Student: The target is a bacterial glycine cleavage system H protein: MNFPENLRYTKDHEWIRVEGDVAIIGITDFAQHELGDIVYVEVETIGQSLEAGSVFGTVEAVKTVSDLYLPLAGTITELNPNLNNNPELVNSDPYGEGWMVKMKLNNVADVDTLMDAAAYQSLVS

The starting binder is a nanobody: EVQLVESGGGLVQTGDSLRLSCAASGSTFRISMMAWFRQAPGKQRELVARVTRKRKKKYADFAKVRFTISRDTAKQTVYLQMSSLRPEDTAVYYCAVTQRFTEYWGQGTQVTVSS

Here is the predicted structure of the unmutated complex.
Amino acid sequence: MNFPENLRYTKDHEWIRVEGDVAIIGITDFAQHELGDIVYVEVETIGQSLEAGSVFGTVEAVKTVSDLYLPLAGTITELNPNLNNNPELVNSDPYGEGWMVKMKLNNVADVDTLMDAAAYQSLVS
Amino acid sequence: EVQLVESGGGLVQTGDSLRLSCAASGSTFRISMMAWFRQAPGKQRELVARVTRKRKKKYADFAKVRFTISRDTAKQTVYLQMSSLRPEDTAVYYCAVTQRFTEYWGQGTQVTVSS
């Protein structure tokens, strides 16, 4: 499994990439493997301000449906437009083109509370 | 880990009703979906019905009219009300949940419908 070192991770199997006060969120390679083939990503929270750990959307796979949990508090600003027609990008490129949402963080320093790649690798290994 | 215990199966006659129950216990935080599957002898396991945290329901075509899924959040329990049972409904019925992207399964409960 792949564990990019430039990301932070949660125990709910989401990753975050921070660029200033903006962040990009997706699910990990572990999570997409556990779900199998993804057919639909639903995010109805665009424009909403949410607390860390809140459900911000759902992902539907062939065999199940799972909630998506927000890594840090902030405002959801964008859903990846490519996922409407190509949800399989979450399976094939979970850390790249398979990103799910962008958000503006309430407090960028909170990123330091999340796991680095080594800690996350230990969690799922 | 979450633990799942099914109950309510048994031997019934064509036309009867049964109510299956599945209680989730242990670490039940962040369960996003609860479902019933079934597996008849010589067949693949197939979805019967599922219900999400938001109580959105989905049914297999064979179940849409005759079966109803419901969820009691306080008891962390999912139910399957089965009506107008037919011999082709004979199967082991399994409870499943999704927790943090992982599926967990019960041991199954046998439903046998005689003609």

Where do they meet?

Tutor: The target offers a hydrophobic patch around Ile27, Ala31 and Leu35, a strand from Thr64 to Tyr69, and acidic residues including Asp12, Glu34, Glu60 and Asp67. All three binder CDR loops take part. Numbering runs sequentially along each chain, not by an antibody scheme. All structures and changes in binding here come from computation, not experiment.

Student: With that design as the baseline, what does the binder substitution Arg100Lys do?

Tutor: Arg100, in CDR3, forms a salt bridge with target Asp12 but lies near the like charge of Lys11. With lysine, predicted binding is much weaker. No reliable pose emerges, but positive charge alone seems insufficient here.

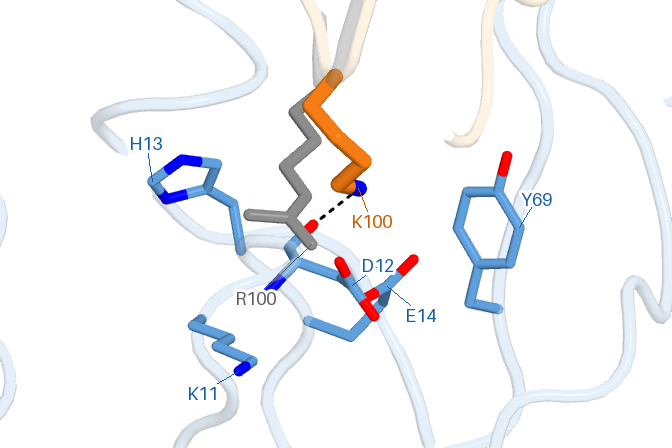
Arg100Lys near target Lys11, Asp12 and Tyr69, with the old side chain gray, the new one orange and target residues blue. In every panel, a dashed line is a polar contact in that particular model; the text goes by what most predictions agree on, which may be fewer bonds.

Student: What about Ser32Thr in CDR1?

Tutor: Ser32 hydrogen-bonds to the target's Val65 backbone and rests against Ser66 and Asp67. The modelled interface deteriorates sharply, leaving the binder's placement uncertain. There may be no room for an extra methyl group against this strand.

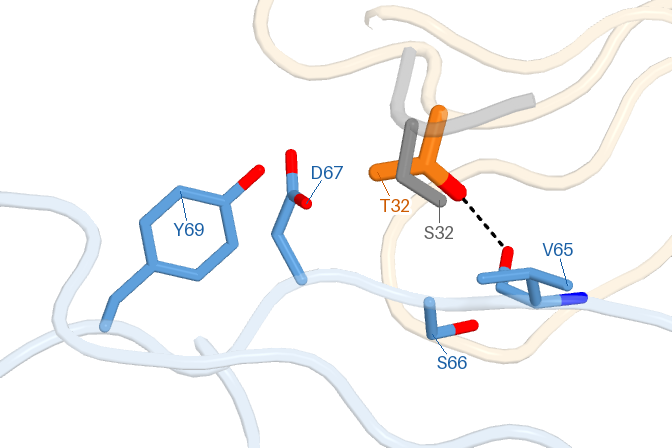
Ser32Thr beside target Val65, Ser66 and Asp67.

Student: And Ser32Tyr with Thr98Trp?

Tutor: Both sit against that target strand, where Thr98 of CDR3 touches and hydrogen-bonds to Thr64. The pair is predicted to be severely damaging. Two bulky rings could crowd the strand, but without a dependable pose that is conjecture.

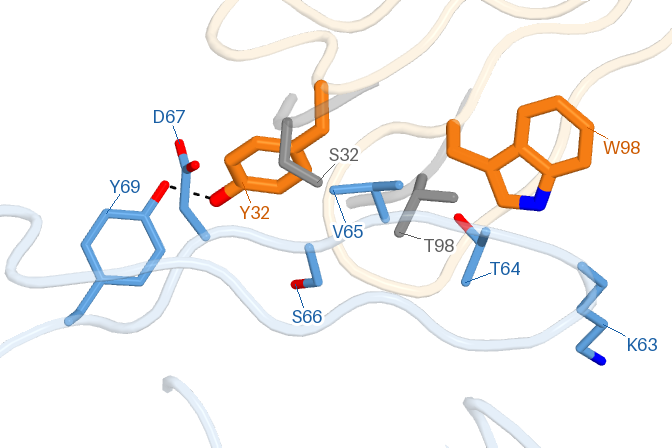
Ser32Tyr and Thr98Trp along target Lys63 to Asp67.

Student: How does Ser32Asp with Arg53Ser fare?

Tutor: Arg53, in CDR2, contacts target Val55 and forms a salt bridge with Asp67, which the binder's Ser32 also touches. This variant is expected to reduce affinity greatly. Its pose is unresolved, though removing a positive charge and adding a negative one near target Asp67 is plausibly unfavorable.

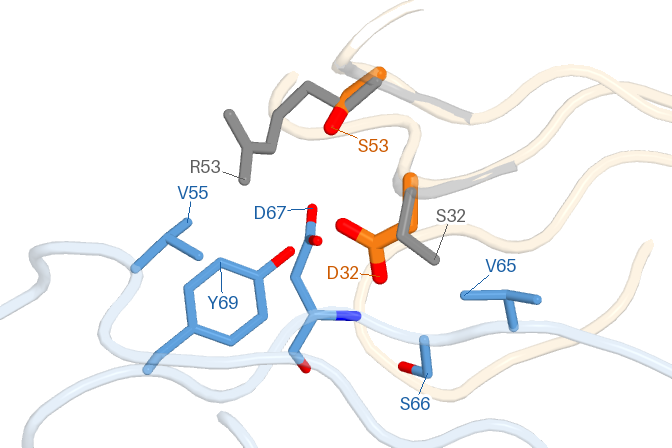
Ser32Asp and Arg53Ser, overlaid on the baseline pose, near target Val55 and Asp67.

Student: What happens with Arg100Leu?

Tutor: This removes the arginine paired with target Asp12 and close to Lys11. The modelled interface improves, and this becomes the baseline. Leucine lies against target Asp12, His13 and Tyr69. That packing, with relief of repulsion, may outweigh the lost salt bridge and some packing lost elsewhere.

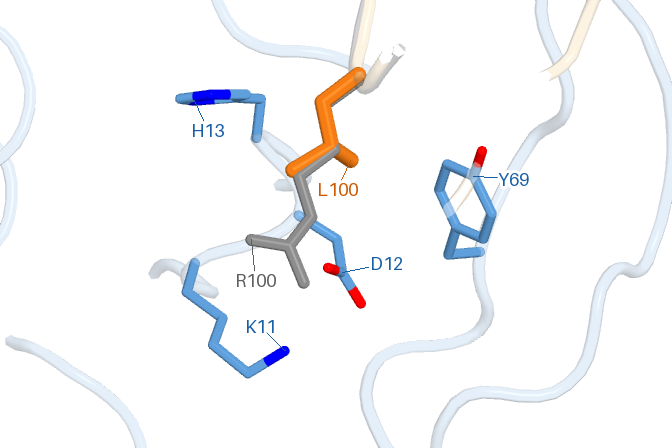
Arg100Leu among target Lys11, Asp12, His13 and Tyr69.

Student: From there, what about Ser32Gly with Phe101His?

Tutor: Ser32 meets the target strand, while Phe101 of CDR3 nestles among target His13, Ile27, Ala31, Leu35, Ser66 and Tyr69. Predicted binding is far weaker, with no trustworthy pose. Histidine may be too polar for that patch, but glycine also removes a hydroxyl, so the blame cannot be divided.

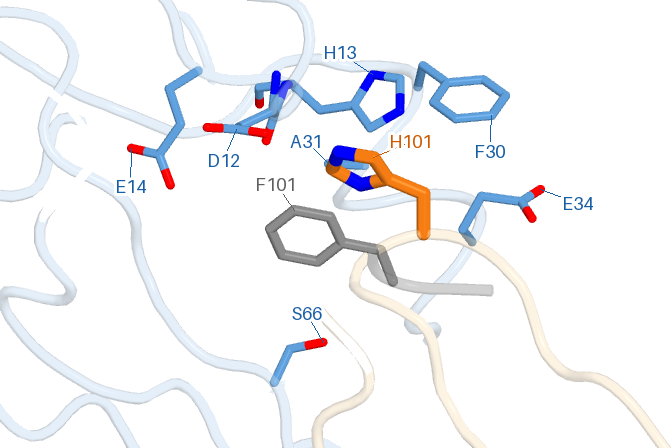
Phe101His, overlaid on the baseline pose, near target His13, Ala31 and Ser66.

Student: And Ser32Trp with Phe101His?

Tutor: The same strand and patch contacts are at stake. This pair is predicted to be highly damaging. The binder cannot be placed reliably, and since both variants share histidine, they say little about size at position 32.

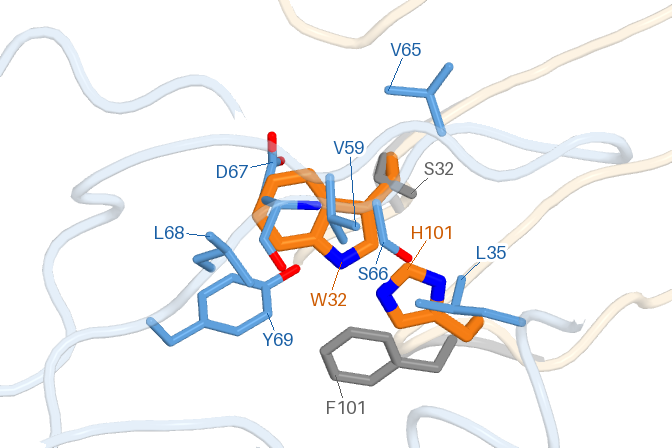
Ser32Trp and Phe101His, overlaid on the baseline pose, near target Leu35 and Val65 to Tyr69.

Student: What does Leu100Pro with Glu103Gln do?

Tutor: Leu100 touches target Asp12, His13 and Tyr69, while Glu103, also in CDR3, only grazes target Lys63. The pair is predicted to be tolerated, with about no change, so the baseline stays. Proline still meets target Asp12 and Tyr69, and glutamine reaches Thr64. The binder's Ser32 shifts its hydrogen bonding from target Val65 to Asp67 and Tyr69. Gains and losses may cancel.

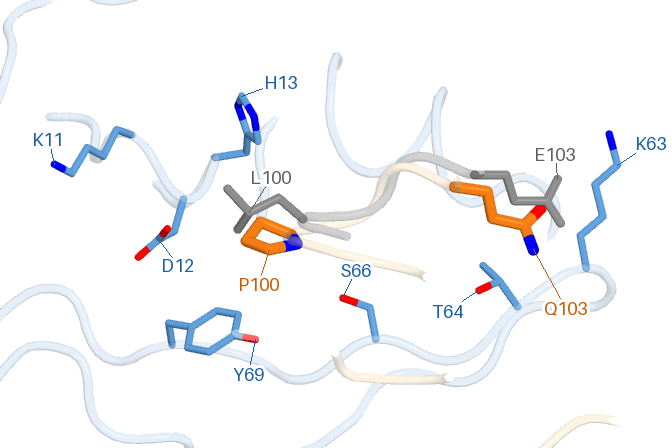
Leu100Pro and Glu103Gln near target Asp12, Lys63, Thr64 and Tyr69.

Student: How about Lys56Arg in CDR2?

Tutor: Lys56 has no persistent target contact in the baseline. The modelled interface deteriorates greatly. Arginine forms salt bridges with target Glu42 and Glu44, but binder Arg30 and Thr102 lose hydrogen bonds to target Gly53 and Glu34, respectively. The new pairing may pull the binder out of position.

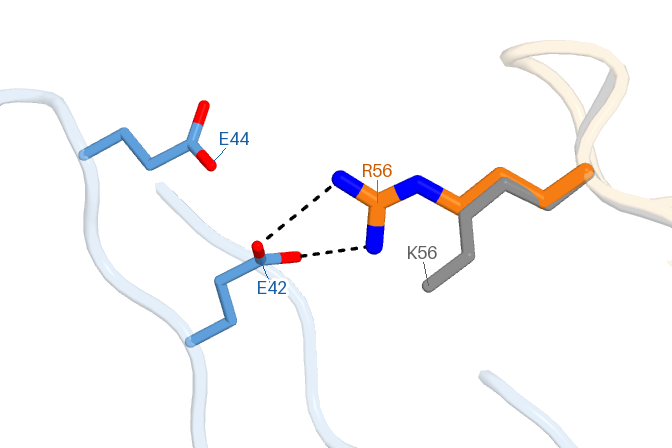
Lys56Arg beside target Glu42 and Glu44.

Student: And Phe101Trp?

Tutor: Phe101 occupies the target's Ile27, Ala31 and Leu35 patch. Tryptophan is expected to reduce affinity sharply. No convincing pose results, perhaps because the larger ring does not fit.

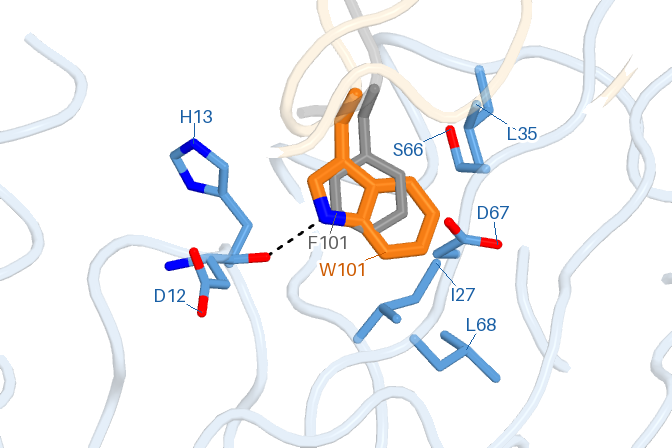
Phe101Trp among target His13, Ile27, Leu35 and Leu68.

Student: What about Ser32Arg?

Tutor: Serine touches target Ser66 and bonds to the Val65 backbone. With arginine, predicted binding is much weaker and the pose uncertain. As with threonine, limited space is a reasonable inference.

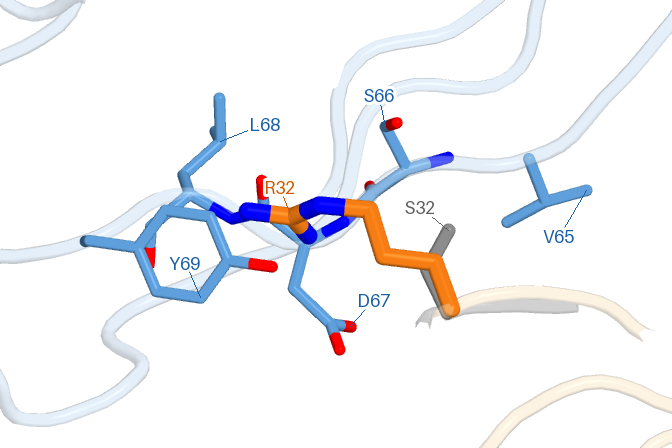
Ser32Arg, overlaid on the baseline pose, along target Val65 to Tyr69.

Student: How does Leu100Ala with Glu103Gln compare?

Tutor: Leucine covers target Asp12, His13 and Tyr69, and glutamate brushes Lys63. The pair is predicted to be very damaging. Both new side chains make only glancing contact, and binder Thr102 loses its hydrogen bond. Glutamine was tolerated alongside proline, which points to alanine, probably too small to pack here.

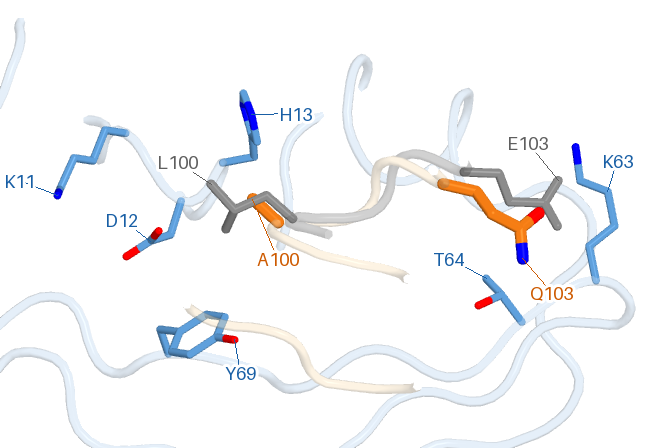
Leu100Ala and Glu103Gln near target Asp12, His13, Lys63 and Thr64.

Student: What of Arg50Ser with Arg53Tyr?

Tutor: These CDR2 arginines form salt bridges with target Glu60 and Asp67, respectively. The modelled interface deteriorates severely, and no pose is credible. Losing both partners for those acids is a likely cause, though neither substitution is isolated.

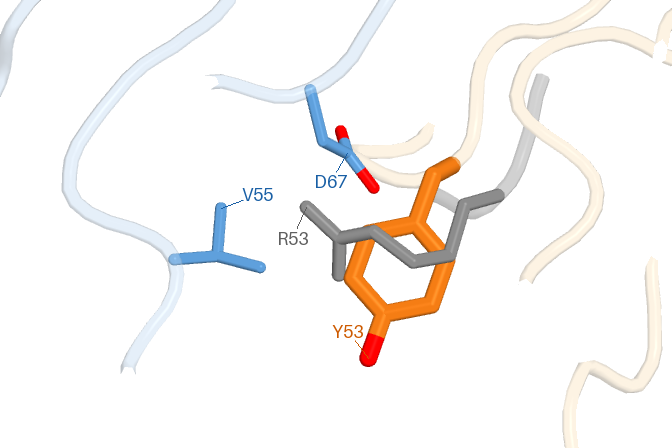
Arg53Tyr beside target Val55 and Asp67.

Student: And Phe29Ser with Thr102Ile?

Tutor: Phe29, in CDR1, makes no lasting target contact, while Thr102, in CDR3, hydrogen-bonds to target Glu34. The pair is expected to enhance affinity, and both enter the baseline. Isoleucine settles against target Phe30, and binder Glu103 regains packing against target Lys63, although binder Arg30 loses some contacts. The hydrophobic contact may explain the gain, but Ser29, still without a steady partner, could contribute indirectly.

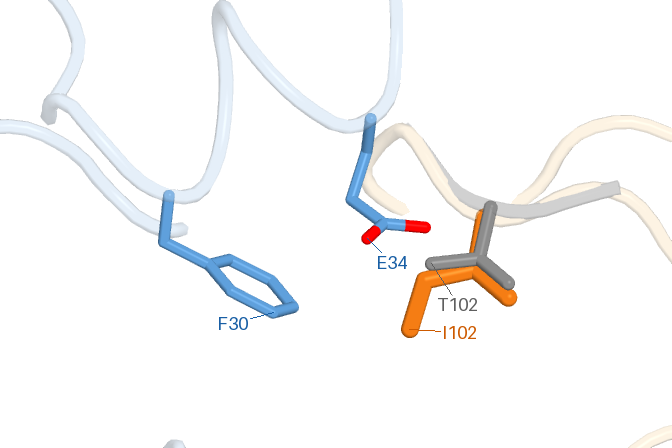
Thr102Ile beside target Phe30 and Glu34.

Student: What does Thr98Ser with Leu100Val do?

Tutor: Thr98 touches and hydrogen-bonds to target Thr64, and Leu100 now contacts target Asp12 and Tyr69. Predicted binding is far weaker. Serine keeps only the hydrogen bond, valine reaches only Asp12, and binder Glu103 loses its salt bridge and packing with target Lys63. Shortening both side chains probably loosens CDR3's fit.

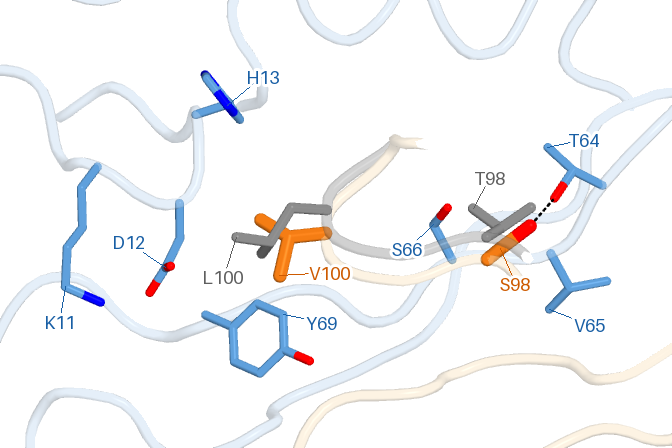
Thr98Ser and Leu100Val near target Asp12, Thr64 and Tyr69.

Student: How about Phe101Lys?

Tutor: The ring contacts target His13, Ile27, Ala31, Leu35 and Ser66. Lysine is expected to reduce affinity. It still lies along Ile27, Ala31 and Leu35, adding a salt bridge to target Glu14 and hydrogen bonds to the Asp12 and Asp67 backbones. These may not repay burying a charge and losing the ring.

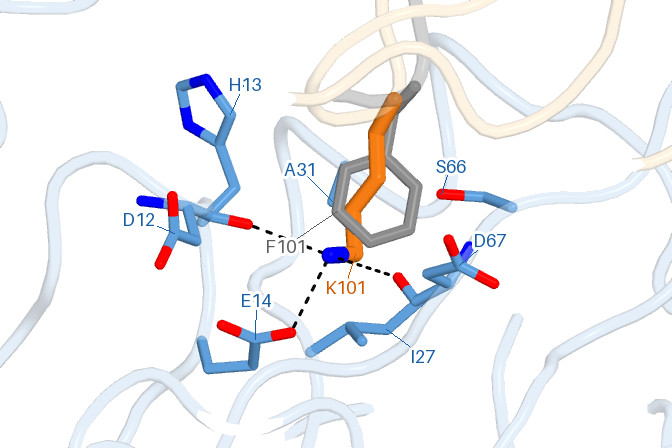
Phe101Lys among target Asp12, Glu14, Ile27 and Asp67.

Student: And Ser32Arg with Ile102Leu?

Tutor: Ser32 meets target Val65 to Asp67, and Ile102 meets target Phe30. The modelled interface deteriorates greatly, without a settled pose. Ser32Arg did likewise alone, so it could account for this, and leucine's effect remains unknown.

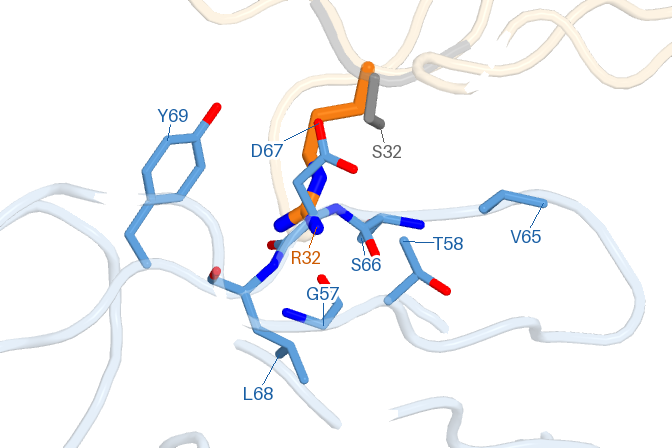
Ser32Arg, overlaid on the baseline pose, near target Gly57, Thr58 and Val65 to Tyr69.

Student: What happens with Thr98His?

Tutor: Threonine supplies packing and a hydrogen bond at target Thr64. Histidine is predicted to be strongly damaging. It keeps both interactions, so local contacts do not explain the result. CDR3 may shift, since binder Phe101 loses target Ile27 and binder Glu103 loses target Lys63.

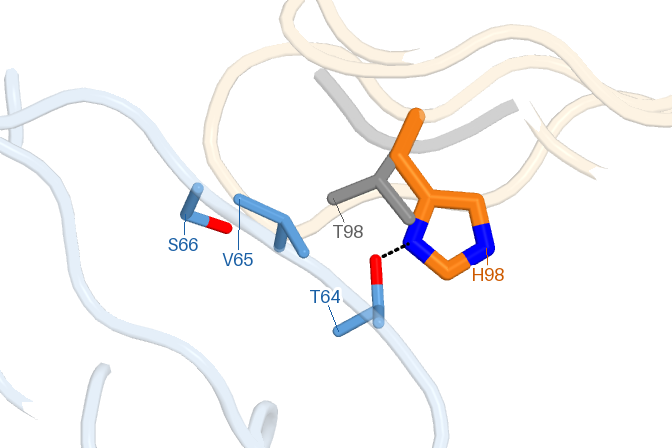
Thr98His beside target Thr64, Val65 and Ser66.

Student: And Leu100Arg with Glu103Met?

Tutor: Leu100 rests against target Asp12 and Tyr69, while Glu103 touches target Lys63 and forms a salt bridge with it. Predicted binding is stronger, and both are kept. Arginine restores the Asp12 salt bridge, and methionine lies along target Lys63 and Thr64. Binder Arg30 regains contacts with target Asp12, Gly53 and Tyr69. Leucine was preferred earlier, so the better residue at 100 may depend on its neighbors, or methionine may carry the gain.

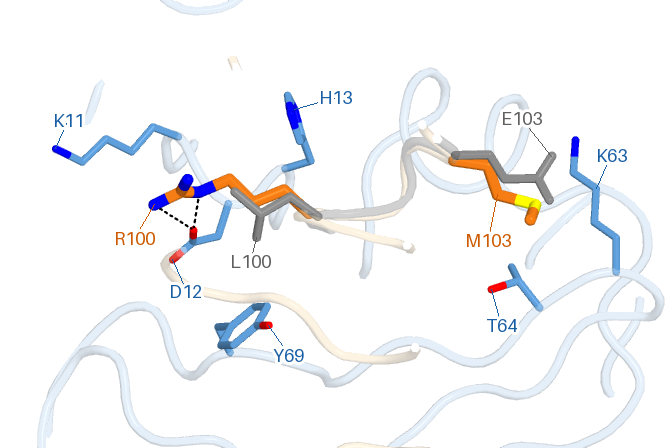
Leu100Arg and Glu103Met near target Asp12, Lys63, Thr64 and Tyr69.

Student: Which design is best overall?

Tutor: That one, differing from the start by Phe29Ser, Thr102Ile and Glu103Met: EVQLVESGGGLVQTGDSLRLSCAASGSTSRISMMAWFRQAPGKQRELVARVTRKRKKKYADFAKVRFTISRDTAKQTVYLQMSSLRPEDTAVYYCAVTQRFIMYWGQGTQVTVSS

Its predicted binding is much stronger than the starting design's, and its interface is modelled with confidence.

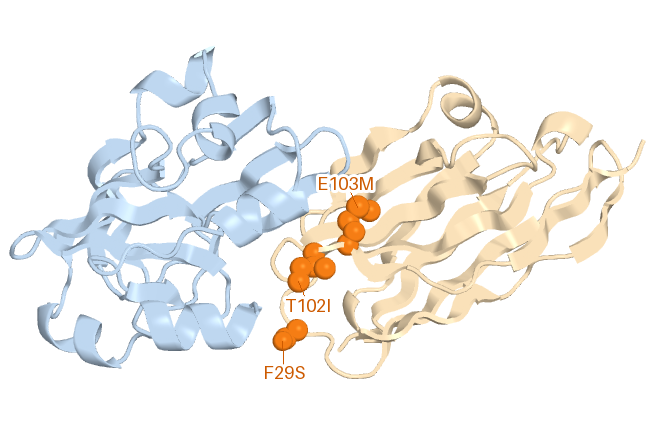
The final complex, with the target pale blue, the binder pale orange and side chains that differ from the start as orange spheres.

Student: So what does this target want from a binder?

Tutor: The predictions favor a hydrophobic center flanked by positive charges. Binder Phe101 fills the target's Ile27, Ala31 and Leu35 patch. Binder Arg30 and Arg100 pair with target Asp12, while Arg50 and Arg53 pair with target Glu60 and Asp67. Leucine also suits position 100.

Against the target strand, they favor small hydrogen-bonding side chains, the binder's Ser32 and Thr98. Nearby they favor nonpolar ones, Ile102 on target Phe30 and Met103 along target Lys63 and Thr64, though each arrived with another substitution.

They argue against enlarging binder positions 32 or 98, tryptophan or lysine at 101, lysine or alanine at 100, and removing Arg50 and Arg53 together. Extra salt bridges, as from Arg56 or Lys101, are not favored when existing contacts are lost in exchange.